A phenylalanine in a loop, close in sequence to a proline, a glutamate and a leucine, is the most distinctive feature of this site on a MIP18 family-like domain-containing protein from Bacteroidota. The binder was a nanobody of 115 residues. All structures and binding effects described here were computed, not measured in a laboratory.

Target sequence: MIISLTEPYSNEKLKAQQALYNVIDPELFVNVVDLGLIYEIAFGDDDSISVTMTLSTPHCPMGEAITNGVKNALEMTFPGKKADINLTFDPPWSFEMLTEEGRAQLGV

Starting nanobody: EVQLVESGGGLVQTGDSLRLSCAASGSSFGLNSYAWFRQAPGKQRELVARVSSDGSTLYADFAKVRFTISRDTAKQTVYLQMSSLRPEDTAVYYCAVGNSVAVYWGQGTQVTVSS

Structure prediction before any mutation:
Amino acid sequence: MIISLTEPYSNEKLKAQQALYNVIDPELFVNVVDLGLIYEIAFGDDDSISVTMTLSTPHCPMGEAITNGVKNALEMTFPGKKADINLTFDPPWSFEMLTEEGRAQLGV
Amino acid sequence: EVQLVESGGGLVQTGDSLRLSCAASGSSFGLNSYAWFRQAPGKQRELVARVSSDGSTLYADFAKVRFTISRDTAKQTVYLQMSSLRPEDTAVYYCAVGNSVAVYWGQGTQVTVSS
């Protein structure tokens, strides 16, 4: 995910991305940013955070742990805001979404 | 609730071997994927090795030849056998376990490798 310094809420989006590096997939032990699971983070004027994200498969048994981990990390980082997770599989996740660091940690 | 206790760290010399242990207690219901991480002073925590719930393993490049992760599911314990230790292996070693609820972390055990 790339964040322009001139877009609305750019500082909050950068802070959110840094927090999400601490959210680890419980099976792979790789953070959700390096796995390429985070498609968009949007901040609303109403103290809302909307995260559009995916999972590596639609039936990932770790899915609830991952999405709850994202929600909790953002709400701890931004006290007073509420994070909502919009899970999508369009586009479906693919191997190409891994960062270079994510590829290294998965051995691919 | 899952609690993890690492043990087996200590001061050793270059070339020595050391076995770390991590015992899980409390309810580890569900999926039990295990990992060892390490963190040297001033560096970020890095994966050393993991063993997935199906028994498959993956190692960081620095660990592939010298370290072996294993587990004893009856004892809810994961091990890291380290051989040919080097000063650059000096770090706090953390075990981690993952299930469908969360990732749980131990308090860490210090490994120090002298020249």

Numbering runs sequentially along each chain and follows no antibody scheme. At the start, the target's F29 lay against the nanobody's S33 and A35 (CDR1), F37 (framework), R50 (CDR2) and A96 (CDR3). The target's E27 took hydrogen bonds from S33, S52 and S53. Farther out, the nanobody's V103 rested on the target's I24 and P26, and its L58 on the target's L106.

The first step, S52K/N99V/V103I, seemed inconsequential for predicted binding. The pose shifted: K52 lay against the target's E27 without the serine's hydrogen bond, V99 only grazed the target's P26, and I103 exchanged P26 for F29. The nanobody's S33 and S53 also lost their bonds to E27, while its V101 gained packing and a backbone bond to the target's I24. Gains and losses may have cancelled.

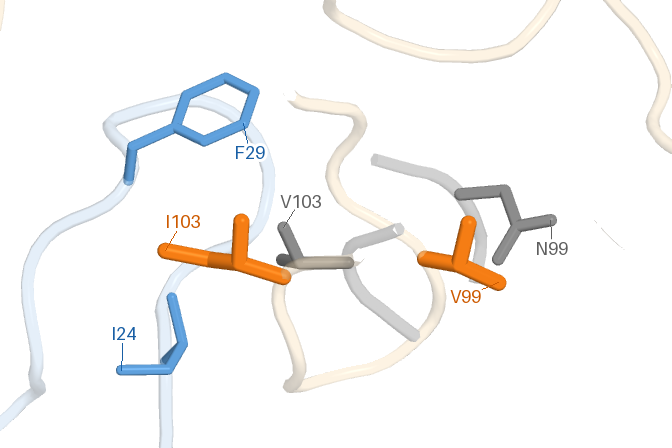
V103I and N99V near the target's I24 and F29, with the old binder laid onto the new pose; in close-ups, old side chains are gray, new ones orange and target residues blue. Only one of the repeated predictions is pictured each time, with dashes for its possible hydrogen bonds; a bond that most other predictions lack is treated as absent in the text.

Put simply, S33N/A35L/V103Y made the nanobody stick far less tightly in the prediction, leaving no reliable pose. All three substitutions enlarged side chains that had touched the target's I24–F29 loop. Crowding was a plausible cause, though this step could not single out a culprit.

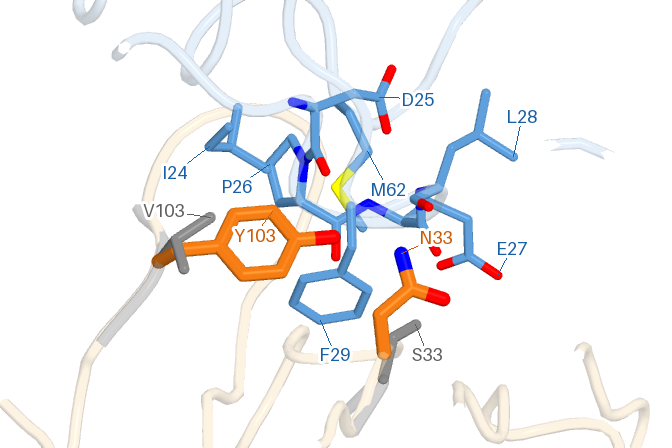
S33N and V103Y laid onto the earlier pose, beside target residues I24 to F29 and M62.

With S52G in place, the nanobody was predicted to match the running best. The serine's hydrogen bond to the target's E27 disappeared, and the nanobody's V103 picked up contact with F29. That bond was apparently dispensable, perhaps because neighboring serines still held the glutamate.

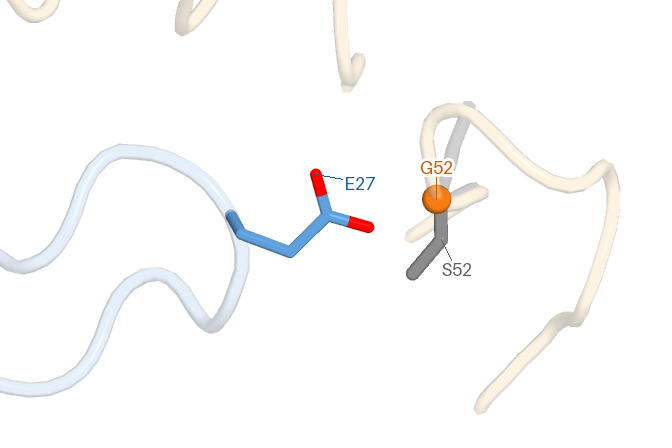
S52G beside the target's E27.

V101E, in CDR3, appeared to make no real difference to modelled binding. Valine and glutamate alike only brushed the target's A65, suggesting a position exposed enough to accept a charge.

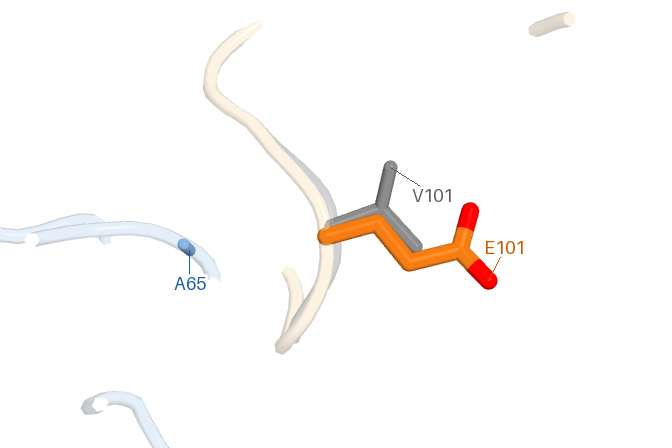
V101E near the target's A65.

N99E was predicted to loosen the nanobody's hold. The asparagine had lightly touched the target's P26, M62 and A65, whereas the glutamate grazed only P26, and the pose moved. The nanobody's L47 gained contacts with the target's Q105 and L106, and R50 bonded to E27's backbone, but the S53–E27 bond and the L58–L106 and V103–P26 packing were lost. A carboxylate may have been unwelcome so near the target's acidic loop.

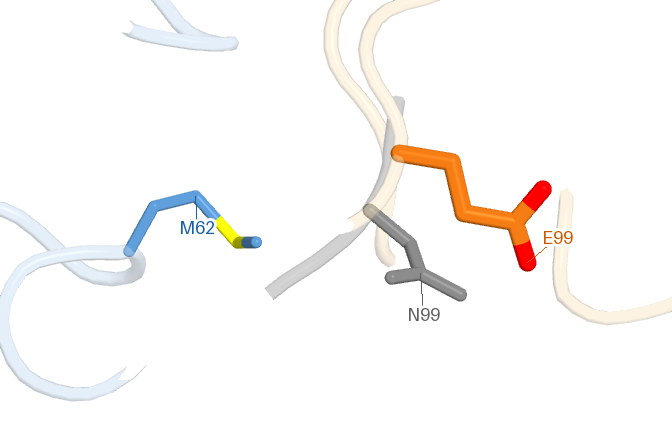
N99E near the target's M62.

Carrying L58F/G98K/V103I, the nanobody fell far short of the running best in the prediction and had no dependable pose. I103 had already appeared in a neutral variant, which pointed suspicion elsewhere. G98 in CDR3 sat just off the target's P26 and F29, where a long, charged lysine might not fit, but its effect was not isolated.

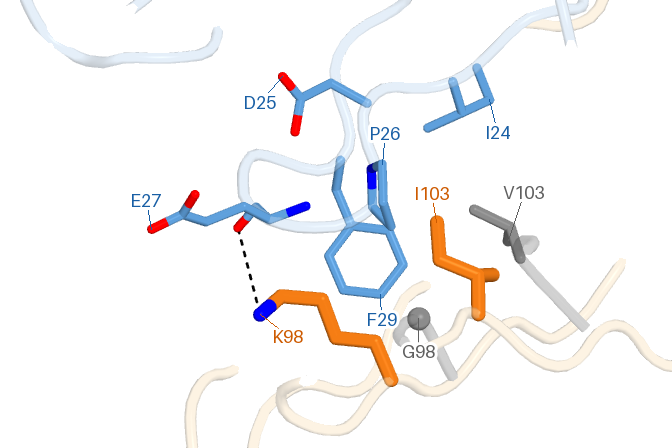
V103I and G98K beside the target's I24 to E27 and F29.

R50Y/L58I/G98Y proved strongly unfavorable to computed binding, and the complex could not be placed with confidence. The nanobody's R50 had lain across the target's L28 and F29, and L58 against L106. Replacing the flexible arginine and putting a ring at G98 could each have disturbed the fit around F29.

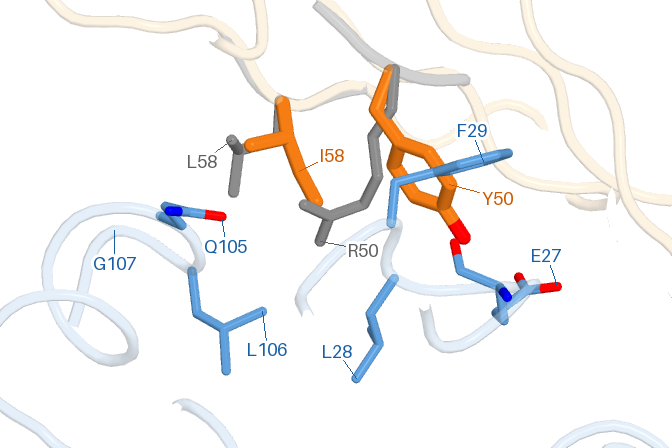
R50Y and L58I laid onto the earlier pose, with the target's E27 to F29 and Q105 to G107.

In the model, L31A/A35R/S100F made the nanobody cling much more weakly, with no trustworthy pose. Its L31 and S100 had only skimmed the target, both near M62, but A35 had directly touched F29. An arginine in that small nonpolar space was the likeliest problem, although the three changes were not separated.

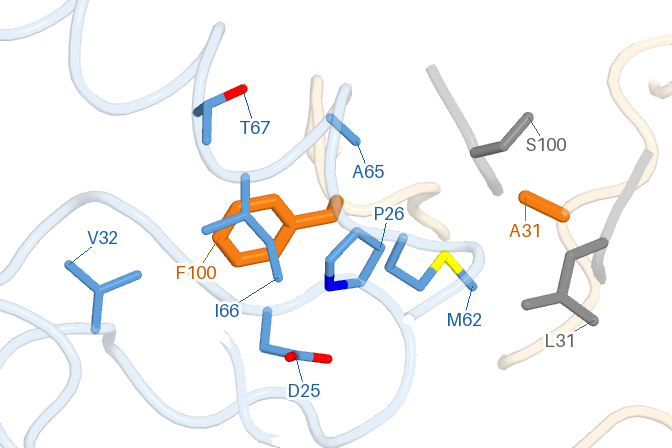
S100F and L31A laid onto the earlier pose, near target residues including P26, M62 and A65.

With S100E, the nanobody was predicted to outperform the running best, and the substitution was carried forward. The CDR3 serine had scarcely reached the target's P61, M62 and A65, while the glutamate packed against P61 and M62. No salt bridge appeared, so the benefit probably came from the longer side chain covering that nonpolar patch.

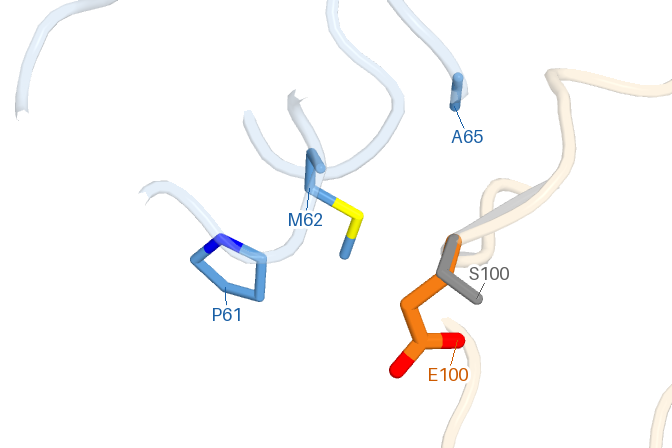
S100E with the target's P61, M62 and A65.

S33P looked highly unfavorable to predicted binding. Proline touched more of the target, adding P26 and M62 to E27 and F29, but it could not donate the serine's hydrogen bond to E27. The nanobody's S53 lost its backbone bond to E27 and R50 lost its hold on L28, although R50 and S52 made new bonds to E27. The extra surface apparently did not pay for the rearranged polar network.

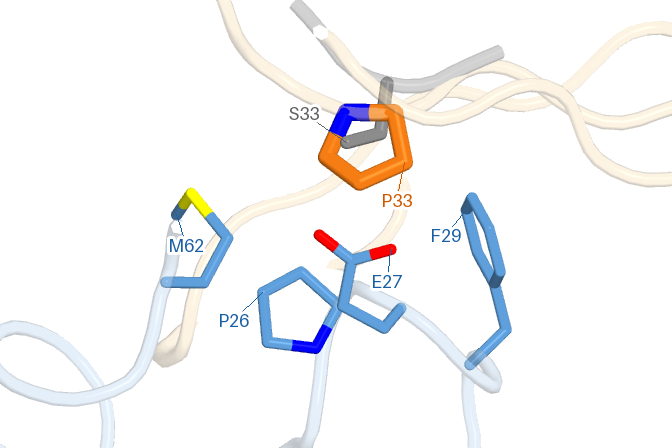
S33P with the target's P26, E27, F29 and M62, the old binder laid onto the new pose.

Put simply, L58F/Y59Q/V101T tightened predicted binding, and all three joined the running best. Where leucine had reached only the target's L106, the phenylalanine spread over Q105, L106 and G107. The nanobody's Q59 made no steady contact, T101 merely brushed the target's A65, and S53 lost a backbone bond to E27. The broad ring was the most plausible source of the gain, though its companions may have contributed.

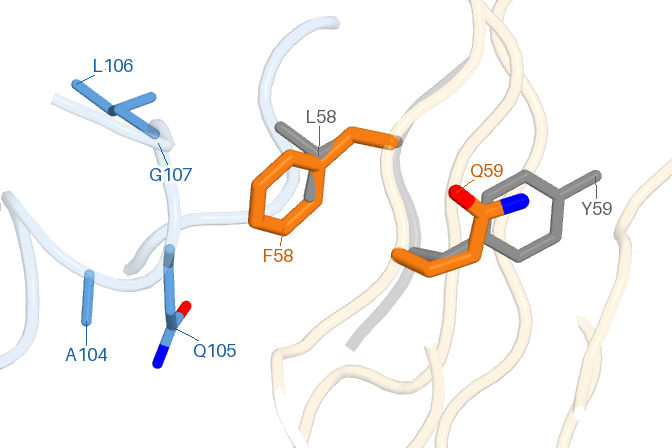
L58F and Y59Q near the target's A104 to G107.

With F58E/E100S/T101I in place, the nanobody lagged far behind the running best in the computation and yielded no credible pose. The step removed both the ring lying on the target's Q105–G107 and the side chain covering P61 and M62. Since S100 had supported a pose earlier, a charge facing the target's L106 was a natural suspect.

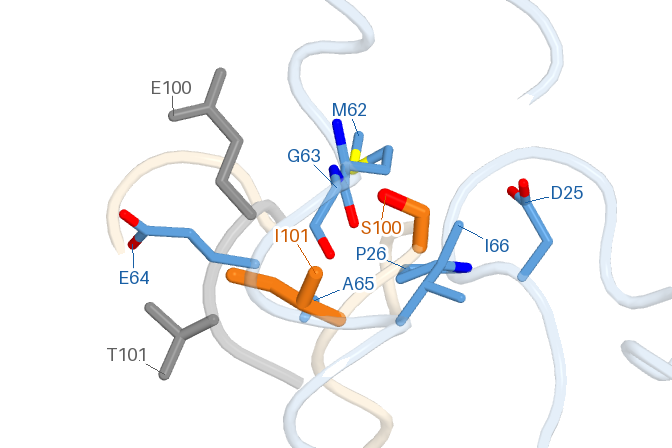
E100S and T101I laid onto the earlier pose, with the target's D25, P26 and M62 to I66.

N99L seemed to leave predicted binding unchanged and was not kept. Like asparagine, leucine made only glancing contact with the target's P26, M62 and A65, so its greasier side chain probably found little to bury.

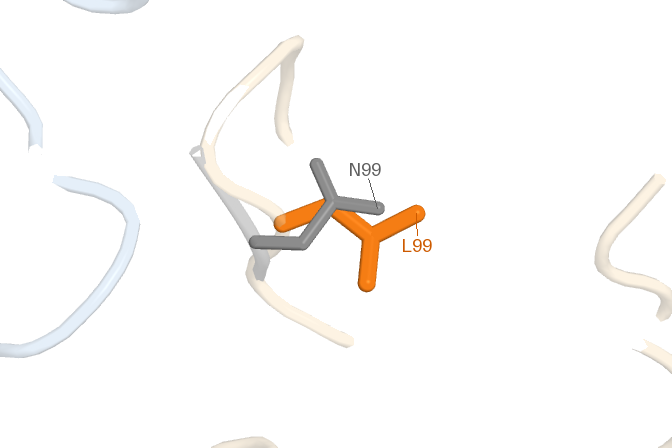
N99L, with no target residue close enough to be drawn.

S33R/A96P/G98L was expected to weaken the grip greatly. The new contacts looked attractive: R33 formed a salt bridge with the target's E27, L98 packed on P26 and F29, and further contacts appeared with the target's Y21, E64 and A65. However, P96 lost the alanine's contact with F29, and the nanobody's R50 came off L28. Bulk and an altered CDR3 backbone may have unseated the central loop.

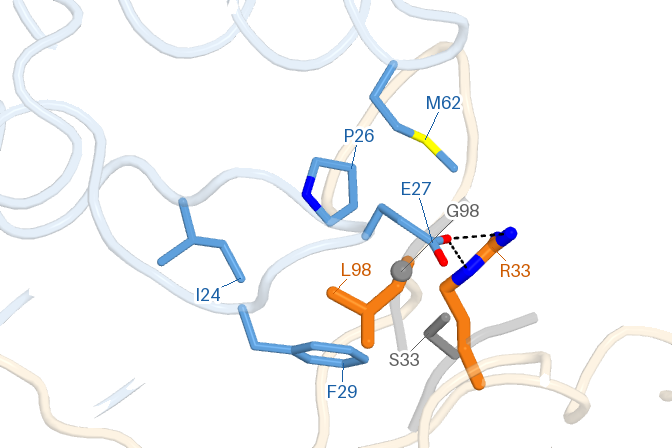
S33R and G98L with the target's I24, P26, E27, F29 and M62.

Given A102G, the nanobody surpassed the running best in the prediction, and the glycine was retained. Both residues only grazed the target's P26 and A65, so the contacts did not explain the gain. Glycine may have let CDR3 adopt a more comfortable backbone conformation.

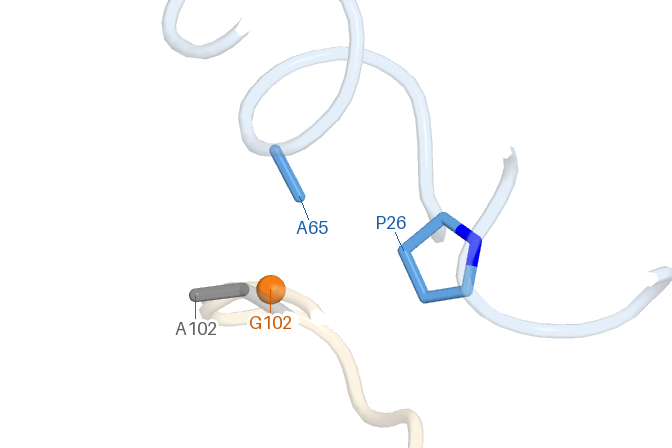
A102G near the target's P26 and A65.

A35L on its own appeared severely unfavorable to modelled binding, with no reliable pose remaining. The alanine had packed on the target's F29, and leucine presumably took up room that the ring needed. This fitted both earlier variants that had enlarged position 35.

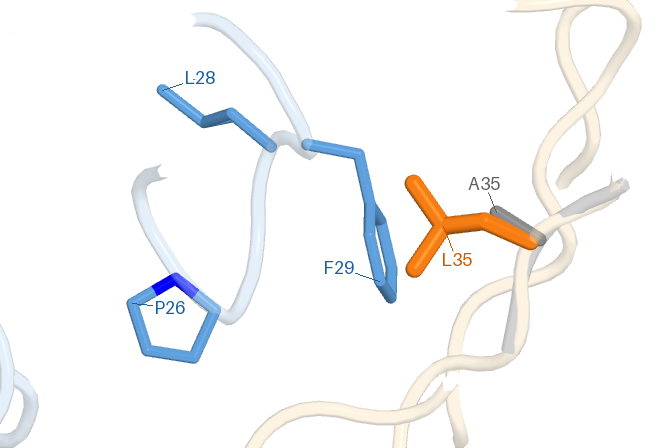
A35L laid onto the earlier pose, with the target's P26, L28 and F29.

After S53T, the nanobody was predicted to stick about as well as before. In the running best, the serine had bonded to the target's E27 through both backbone and side chain, whereas threonine made no steady contact. As at position 52, these bonds seemed expendable.

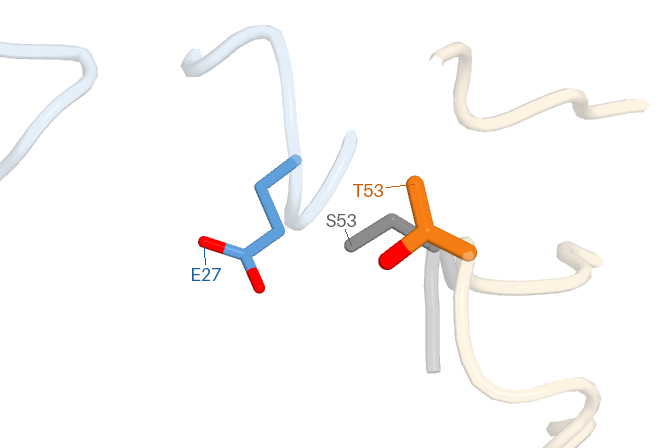
S53T near the target's E27.

With F58I, the nanobody underperformed the running best in the model. Isoleucine kept contact with the target's L106 but gave up Q105 and G107, and the nanobody's R50 lost its hydrogen bonds to the backbones of the target's L28 and Q105. New packing by the nanobody's L47 and A60 did not compensate. This single substitution supported the value of a ring at position 58.

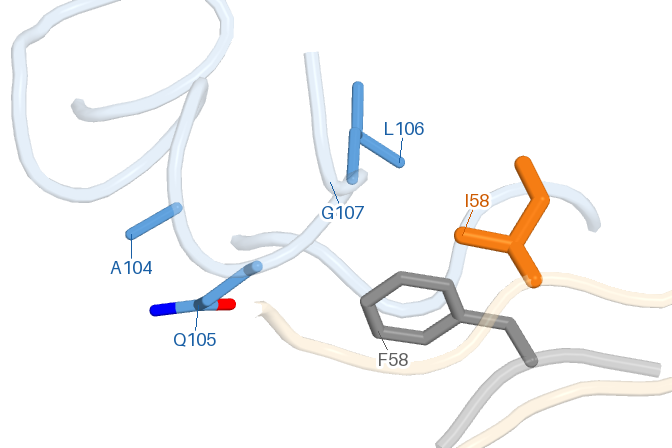
F58I with the target's A104 to G107.

The best design overall carried L58F/Y59Q/S100E/V101T/A102G. It was predicted to bind far better than the starting nanobody, with a confidently modelled interface.

Final nanobody: EVQLVESGGGLVQTGDSLRLSCAASGSSFGLNSYAWFRQAPGKQRELVARVSSDGSTFQADFAKVRFTISRDTAKQTVYLQMSSLRPEDTAVYYCAVGNETGVYWGQGTQVTVSS

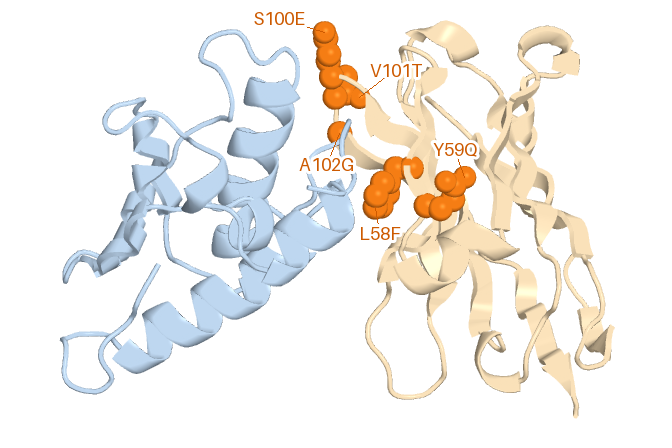
The final complex, with the target pale blue, the nanobody pale orange and side chains that differ from the start as orange spheres.

The predictions favored a binder that left room for the target's F29. That meant a small alanine at nanobody position 35, with F37, R50 and A96 completing the pocket, and probably glycine at 98, since every variant that enlarged it fared badly, though always alongside other changes. The retained R50 also bonded to the backbones of the target's L28 and Q105, while the nanobody's V103 and W105 covered the target's I24. Facing the target's E27, serine was favored at 33, whereas the hydrogen bonds from 52 and 53 could each be spared.

The predicted gains came at the rim: an aromatic ring at nanobody position 58 over the target's Q105–G107, a glutamate at 100 reaching the target's P61, and glycine at 102. Position 101 looked tolerant. The predictions argued against bulk at 35, proline at 33, glutamate at 99 and isoleucine in place of the ring at 58, and against trusting extra contacts that came at the expense of the fit around the target's L28 and F29.